Engineer: The binder covers a patch of helices and loops on a DUF2461 domain-containing protein, where hydrophobic side chains lie among acidic ones.

The target sequence is MSRRFSGWPVTAFDVLLELDGDPPAAVREDCREDREQLVRAPMIALLQDLADADDDYDDFTVEGYVSPYYGRWQHQYATIRIARYVAIDLAFDLDGLRLSARWWPADADQRDRYRAAVDDNRSGSELADIVVTLQRRGCRISGDLMKRTPRDYCADHPRGELLRRRSLICELPLGCEEWLHTPEVVERVLAAAAELEPLTSWLATHVALHQPARSGRRLNP

The starting minibinder, 66 residues long, is MKVSPQKVYKLIRFLRHNGYDEAAERILSYAKQRGFDEELRKVVEEVAESVDDEEVKAVLYAFLAS

Modelled complex:
């Protein structure tokens, strides 16, 4: 099978190192072309290969050189939209590659549906099992968390910690190894995305009600 | 024995963050010119011997032991 993504070149790290910290505007401008060619273009190729492998991944954006939402110049982000406020995020930087399943920013209607789904014994137990499985696989669970169980639920609810979530992020680090420079990245990312799929599917089904985020593939200019 | 480019770039970043820009440049210049070969470890060792901050020196020796 033909792949567009062949790996990040080792020289991608030269560019990311130059952009580390808070680089002056002149450095950012001097690096612009190399950042696009050596860092961002490979991420675009990767997302295109993911979309070719699975139709669920065909609605994506690869963040441009300046992103107000994801931080500094030394981080390359991409987002695969699964449903409204439900996504898989990719990040590549000097610390390697990671994937996250994300339910955020989440509106009030979604939070109400989330709480109802967590309270339900069937769907709530399913989520608890998914989260435990992901944590055993090395995922770090985070997101906004209330101090107390929501008012309409018992303080000793069996899934109280999940009920307290106002958002939910599951981050799976893939590491920073020699395979980053090879097509093997594609297979590793597909495997990681498959591990996250039970969570994104649960969120799409019970919380987003399969409402579309938007349609079609996207490439930032 | 070859060295990991990823570990070398992390080491260079660490040195810059700790004010050892000249040491970082020595390692980076070698890697760009000669690649990530066993002789790079000797450059790192020379840097480690010249660094006066004991915590930075310990990180350099940990790299050499890896």
């Amino acid at each position: 099978m033909s792949r567009r993504f062949s790996g990040w070149p080792v020289t991608a790290f030269d560019v990311l190192l130059e952009l580390d910290g808070d680089p002056p505007a002149a450095v950012r401008e001097d690096c612009r072309e190399d950042r696009e060619q050596l860092v961002r273009a490979p991420m675009i190729a990767l997302l295109q290969d993911l979309a070719d492998a699975d139709d669920d991944y065909d609605d994506f954006t690869v963040e441009g050189y300046v992103s107000p939402y994801y931080g500094r110049w030394q981080h390359q982000y991409a987002t695969i939209r699964i449903a409204r406020y439900v996504a898989i995020d990719l990040a590549f930087d000097l610390d390697g590659l990671r994937l996250s399943a994300r339910w955020w920013p989440a509106d009030a209607d979604q939070r109400d549906r989330y709480r109802a789904a967590v309270d339900d014994n069937r769907s709530g137990s399913e989520l608890a099992d998914i989260v435990v499985t992901l944590q055993r696989r090395g995922c770090r669970i985070s997101g906004d968390l209330m101090k107390r169980t929501p008012r309409d639920y018992c303080a000793d609810h069996p899934r109280g910690e999940l009920l307290r979530r106002r958002s939910l992020i599951c981050e799976l680090p893939l590491g920073c190894e020699e395979w980053l420079h090879t097509p093997e990245v594609v297979e590793r990312v597909l495997a990681a995305a498959a591990e996250l799929e039970p969570l994104t599917s649960w969120l799409a089904t019970h919380v987003a009600l399969h409402q579309p985020a938007r349609s079609g593939r996207r490439l930032n200019p | 024995m070859k060295v990991s480019p990823q570990k070398v770039y992390k080491l260079i970043r660490f040195l810059r963050h700790n004010g050892y820009d000249e040491a970082a440049e020595r390692i980076l210049s070698y890697a760009k010119q000669r690649g990530f070969d066993e002789e790079l470890r000797k450059v790192v060792e020379e840097v480690a011997e010249s660094v006066d901050d004991e915590e930075v020196k310990a990180v350099l020796y940990a790299f050499l032991a890896s």

Analyst: The binder meets that patch mainly through its first helix. All the structures and binding effects here come from computation, and none is measured.

Engineer: In that helix, binder Lys10 only grazes target Leu94, Asp95 and Cys176. What does Lys10 to Gln do?

Analyst: The mutant is predicted to bind better and becomes the running best. Gln10 hydrogen-bonds to the backbone of target Leu94, so a neutral amide probably suits this loop better than a long, charged side chain.

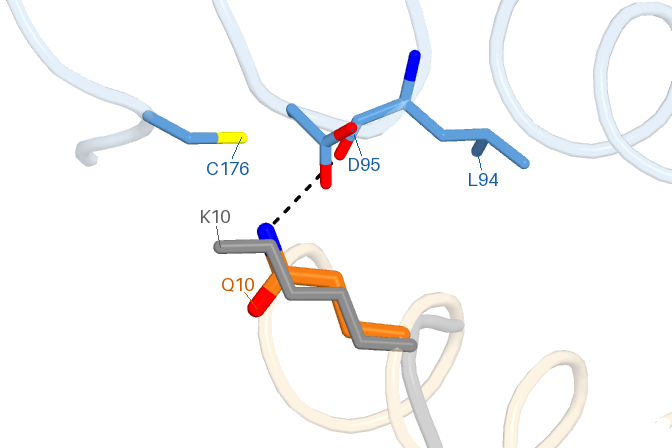
Lys10 to Gln, with the old side chain gray, the new one orange, and target Leu94, Asp95 and Cys176 blue. Dashes in these pictures mark polar contacts in a single prediction; some don't hold up in repeat predictions, and the text doesn't count them.

Engineer: Next door, binder Tyr9 lies against target Phe13, Asp14 and Leu17 and hydrogen-bonds to Asp14. How about Tyr9 to Trp?

Analyst: It ranks far lower and is dropped. No reliable placement emerges, but tryptophan lacks the hydroxyl and may be too bulky here.

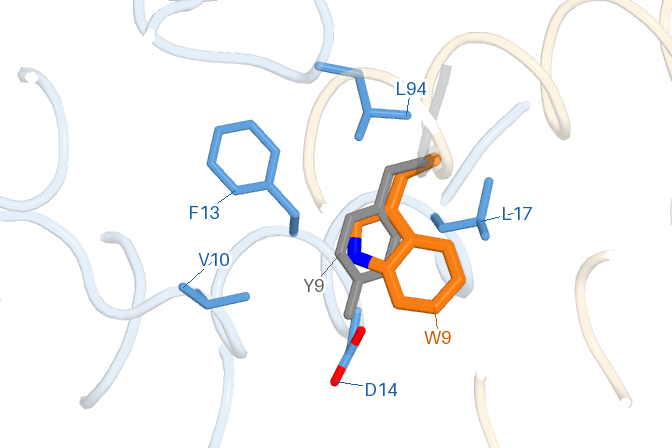
Tyr9 to Trp, with target Val10, Phe13, Asp14, Leu17 and Leu94.

Engineer: Binder Gln6, early in the first helix, touches target Phe13, Cys176, Glu177 and Glu178, and hydrogen-bonds to His181 and the Glu177 backbone. And Gln6 to Gly?

Analyst: That is expected to enhance affinity, so it is kept. Gly6 makes little contact, but binder Ser4 gains a hydrogen bond to the target's Cys176 backbone, and binder Pro5 meets Glu178. Removing the side chain may let this end of the helix settle more comfortably.

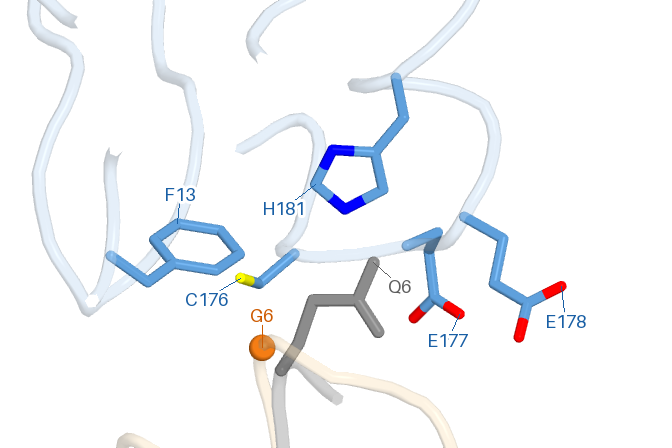
Gln6 to Gly, with target Phe13, Cys176, Glu177, Glu178 and His181.

Engineer: In the binder's second helix, Leu28 rests on target Leu17. What happens with Leu28 to Val?

Analyst: The modelled interaction gets weaker, and leucine stays. Val28 makes no lasting contact, probably because it is too short, and binder Pro5 loses target Glu178.

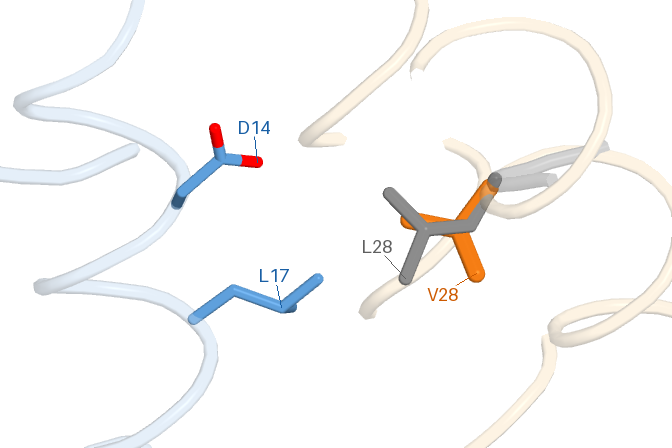
Leu28 to Val, with target Asp14 and Leu17.

Engineer: And Leu28 to Arg, at that same contact with target Leu17?

Analyst: This mutant ranks higher and is the new running best. Arg28 still touches Leu17 and forms salt bridges with target Asp14 and Glu18. Binder Lys32 also pairs with Asp14, and binder Arg16 hydrogen-bonds to the Leu17 backbone, though binder Ser4, Pro5 and Lys7 lose contacts. In this design, the added charge pairing seems to outweigh those losses.

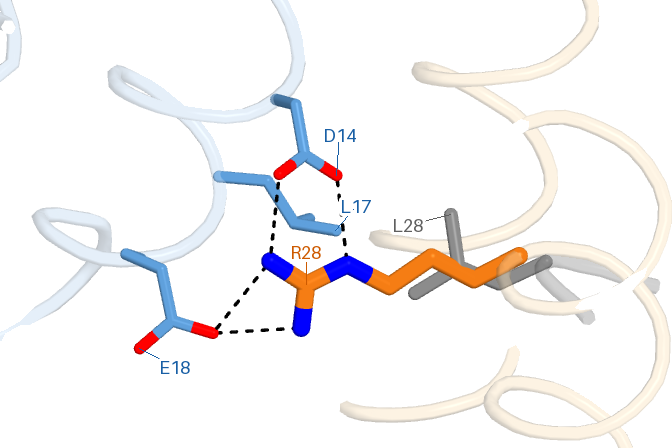
Leu28 to Arg, with target Asp14, Leu17 and Glu18.

Engineer: Binder Phe14, in the first helix, has no consistent contact with the target. What about Phe14 to Tyr?

Analyst: Predicted binding is about the same, and the edit is left out. Tyr14 doesn't engage the target either, so its hydroxyl presumably has nothing to add.

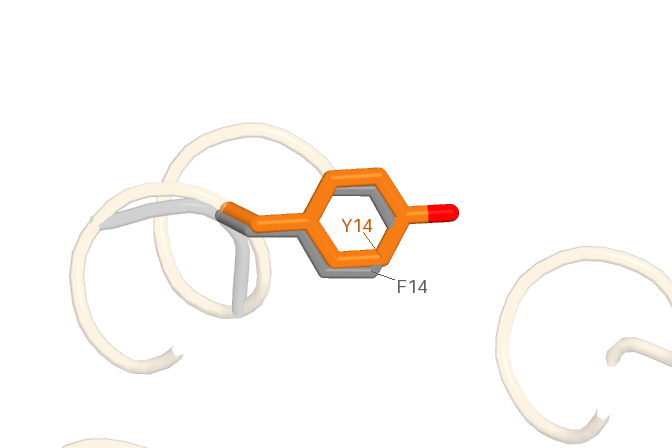
Phe14 to Tyr, with no target residue near enough to draw.

Engineer: Binder Gln10 has its hydrogen bond to the target's Leu94 backbone. How does Gln10 to Ala fare?

Analyst: It is predicted to bind far worse, so glutamine remains. Ala10 only brushes Leu94, and although binder Ser4 and Lys7 regain polar contacts, they don't compensate. With both lysine and alanine ranking below glutamine, that hydrogen bond looks important.

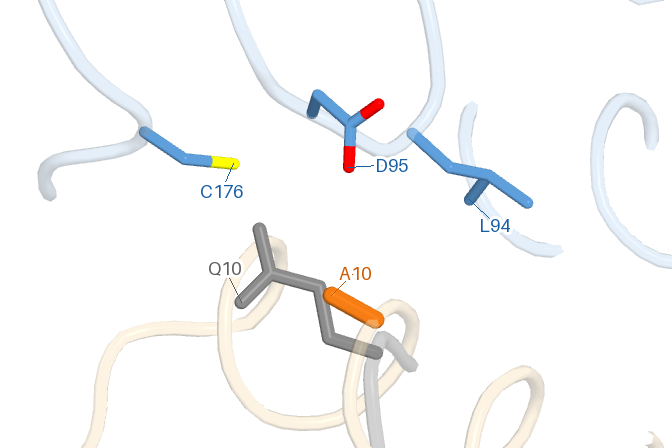
Gln10 to Ala, with target Leu94, Asp95 and Cys176.

Engineer: Now take Gln10 to Lys, Arg13 to Glu and Arg28 to Met together. Binder Gln10 bonds to target Leu94, and Arg28 pairs with Asp14 and Glu18. First-helix Arg13 touches target Asp20 and Leu94 and forms a salt bridge with Asp95.

Analyst: The combination is predicted to destabilize the complex greatly and is discarded. It yields no dependable binding arrangement. Placing glutamate near target aspartates while removing salt bridges is a plausible cause, but no single edit can be blamed.

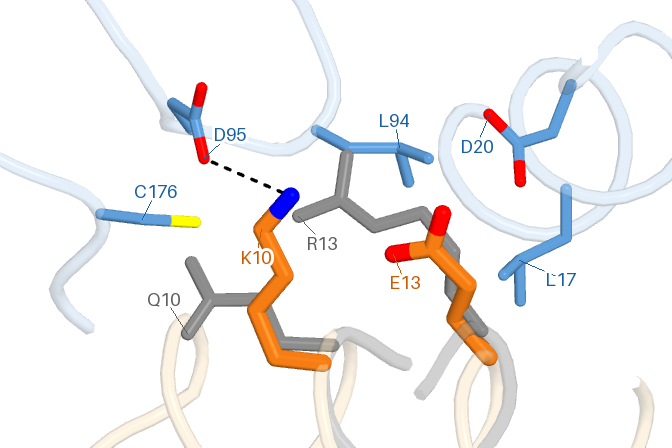
Arg13 to Glu and Gln10 to Lys, with target Leu17, Asp20, Leu94, Asp95 and Cys176.

Engineer: What of Gly6 to Tyr, Tyr9 to Met and Lys32 to Asn? Binder Gly6 skims target Phe13 and Cys176, Tyr9 sits on Phe13, Asp14 and Leu17, and second-helix Lys32 pairs with Asp14.

Analyst: This mutant ranks far lower, leaving the running best in place. Its position on the target is uncertain. Crowding at binder position 6 and the loss of two polar partners for target Asp14 could each contribute.

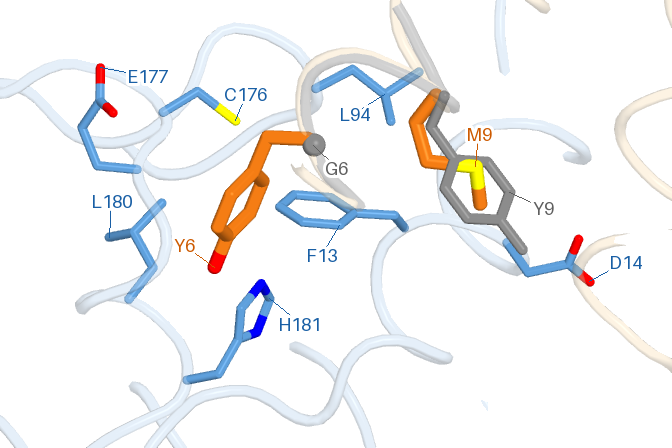
Tyr9 to Met and Gly6 to Tyr laid onto the earlier pose, with target Phe13, Asp14, Leu94, Cys176, Glu177, Leu180 and His181.

Engineer: Binder Ser4, in a loop, lightly touches target Cys176 and Glu178. In the first helix, Lys7 has no stable contact and His17 hydrogen-bonds to target Asp20. What follows from Ser4 to Thr, Lys7 to Ala and His17 to Arg?

Analyst: The modelled interaction gets stronger, and all three carry forward. Arg17 forms a salt bridge with target Asp20, Thr4 leans on Glu178, and binder Pro5 gains target Phe13, while Ala7 stays unengaged. The charge pair may help, though its share can't be separated.

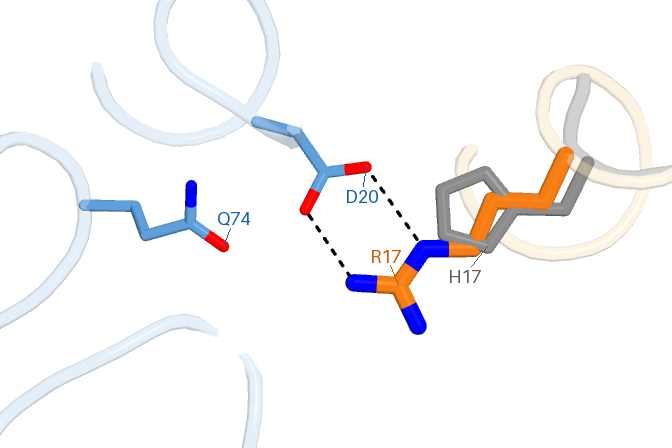
His17 to Arg, with target Asp20 and Gln74.

Engineer: Binder Gly6 still only skims target Phe13 and Cys176. What does Gly6 to Met do alone?

Analyst: It is expected to reduce affinity sharply, so glycine stays. Met6 reaches target Phe13, Cys176, Glu177, Glu178 and His181, but binder Pro5 loses Phe13 and Arg28 no longer lies against Glu18. As with glutamine, a long side chain here seems to make its own contacts at the expense of the overall fit.

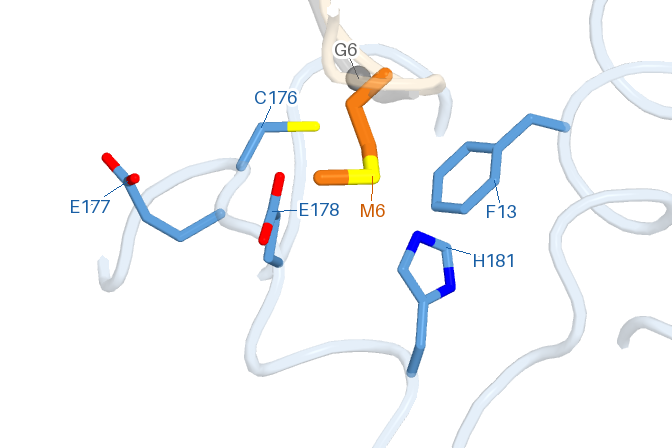
Gly6 to Met, with target Phe13, Cys176, Glu177, Glu178 and His181.

Engineer: The binder's loop residue Thr4 rests against target Glu178. How about Thr4 to His?

Analyst: That is predicted to bind worse and isn't kept. His4 touches target Glu177 and Glu178 and hydrogen-bonds to the Cys176 backbone, yet binder Pro5 again loses target Phe13. That hydrophobic contact may be worth more than the gains.

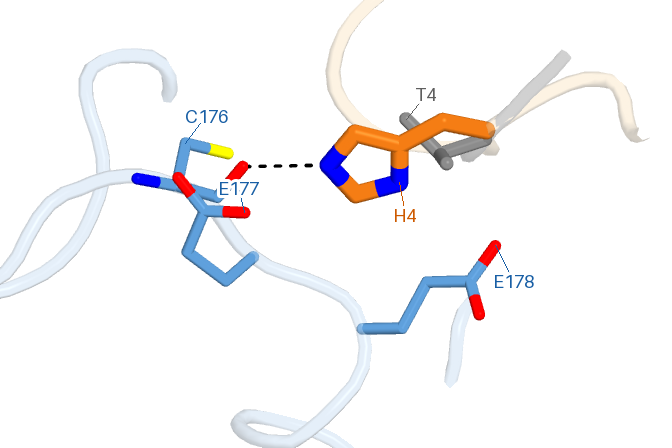
Thr4 to His, with target Cys176, Glu177 and Glu178.

Engineer: Binder Pro5 itself, at the start of the first helix, contacts target Val10 and Phe13. And Pro5 to Val?

Analyst: It ranks lower, so proline is retained. Val5 keeps both contacts and adds target His181 and a backbone hydrogen bond to Glu178. The contacts don't explain the result; perhaps proline's rigidity helps set the helix start.

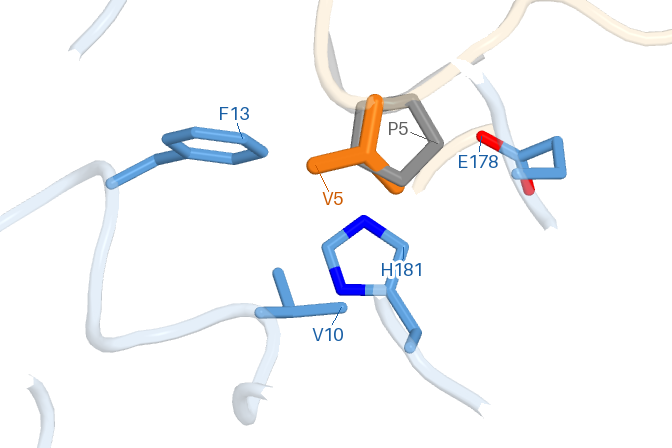
Pro5 to Val, with target Val10, Phe13, Glu178 and His181.

Engineer: Binder Arg28 pairs with target Asp14 and Glu18 and lies along Leu17. What if it reverts, Arg28 to Leu?

Analyst: Expected affinity hardly changes, and arginine stays. Leu28 only grazes Asp14 and Leu17, and binder Arg16 and Lys32 each lose a contact. Those losses don't account for a tie, which suggests that arginine's earlier advantage depends on the rest of the design.

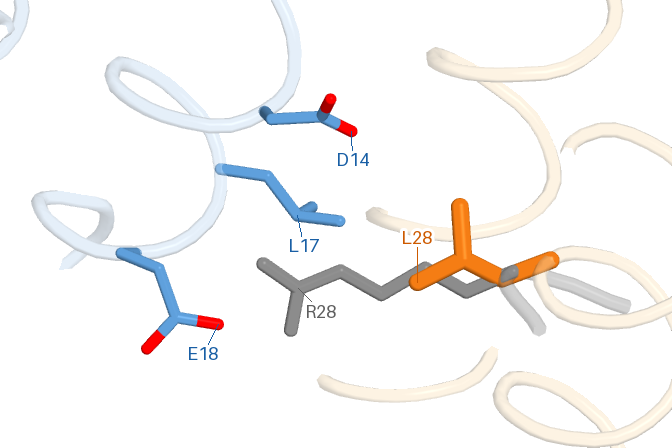
Arg28 to Leu, with target Asp14, Leu17 and Glu18.

Engineer: In the first helix, binder Arg16 touches target Leu17 and hydrogen-bonds to its backbone. What comes of Arg16 to Tyr?

Analyst: It ranks about level and isn't adopted. Tyr16 keeps the Leu17 contact without the bond. Binder Arg13 now reaches Leu17 too, and Arg28 bonds to the target's Asp14 backbone, which may compensate.

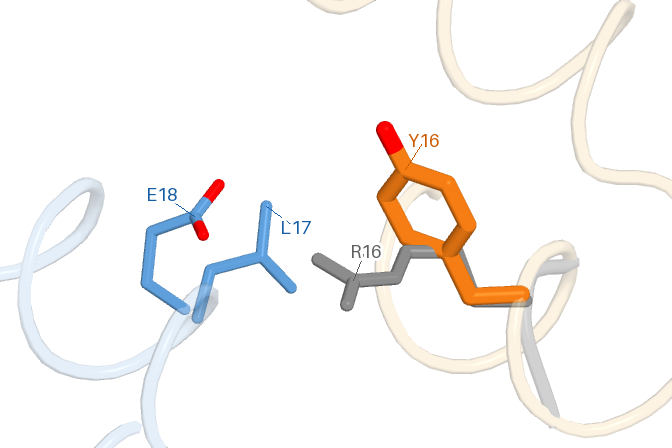
Arg16 to Tyr, with target Leu17 and Glu18.

Engineer: Binder Arg17 and Lys32 pair with target Asp20 and Asp14 respectively, and Phe36, in a binder loop, covers target Val10. What about Arg17 to Tyr, Lys32 to Tyr and Phe36 to Leu?

Analyst: The modelled interaction gets much weaker, and the set is rejected. The binder shifts, Tyr17 and Leu36 make no lasting contact, and Tyr32 touches target Thr11 and Asp14. Binder Arg16 loses its hydrogen bond and Arg28 its hold on Glu18. Lost charge pairing and lost hydrophobic cover may both matter.

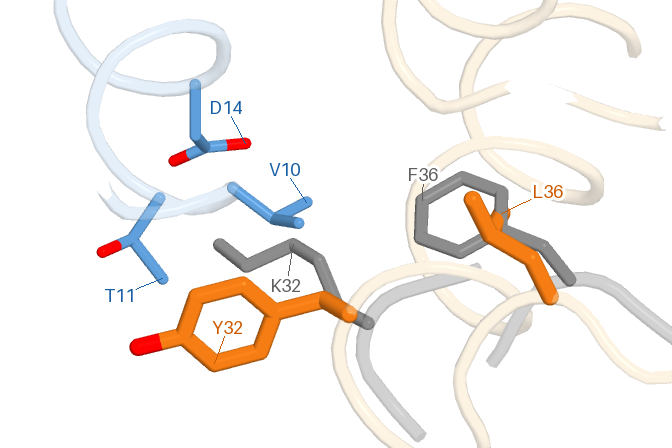
Lys32 to Tyr and Phe36 to Leu, with target Val10, Thr11 and Asp14.

Engineer: Binder Ile12, midway along the first helix, sits against target Leu17. How does Ile12 to Asn do?

Analyst: It is predicted to destabilize the complex severely, so isoleucine stays. There is no trustworthy pose to inspect, but a polar amide is probably a poor partner for leucine.

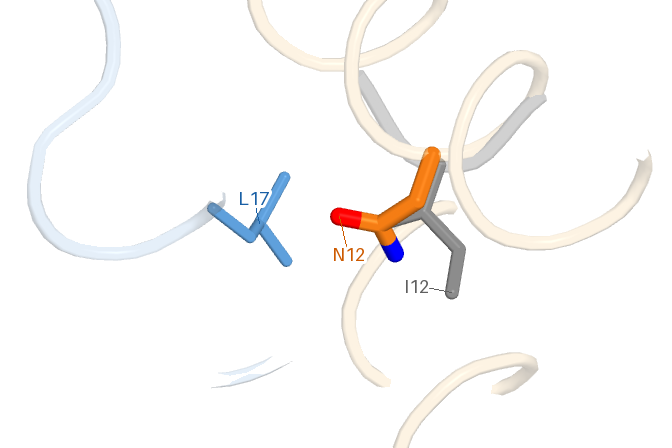
Ile12 to Asn laid onto the earlier pose, with target Leu17.

Engineer: Which design comes out best overall?

Analyst: The one carrying Ser4 to Thr, Gln6 to Gly, Lys7 to Ala, Lys10 to Gln, His17 to Arg and Leu28 to Arg. It is predicted to bind far better than the start, with a confidently modelled interface.

Its sequence is MKVTPGAVYQLIRFLRRNGYDEAAERIRSYAKQRGFDEELRKVVEEVAESVDDEEVKAVLYAFLAS

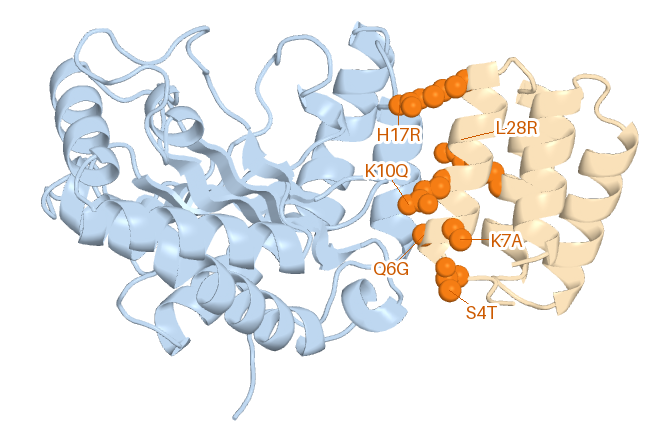
The whole final complex, with the target pale blue, the binder pale orange and the side chains that differ from the start as orange spheres.

Engineer: So what does this target want from a binder?

Analyst: The predictions favor a close hydrophobic fit over target Val10, Phe13 and Leu17, supplied by binder Pro5, Tyr9 and Ile12, with Phe36 alongside. They also favor glutamine at binder position 10 to reach the target's Leu94 backbone, glycine at 6, and threonine over histidine at 4.

Around that core, positive side chains meet the target's acids: binder Arg13 with Asp95, Arg17 with Asp20, Lys32 with Asp14, and Arg28 with Asp14 and Glu18. Their individual worth is less certain, since the first three change only in combinations and leucine matches Arg28 in the final design. Binder positions 14 and 16 tolerate tyrosine.

The predictions argue against long side chains at binder position 6, tryptophan at 9, alanine at 10, a polar residue like asparagine at 12, valine at 5 or 28, and combinations that strip several salt bridges.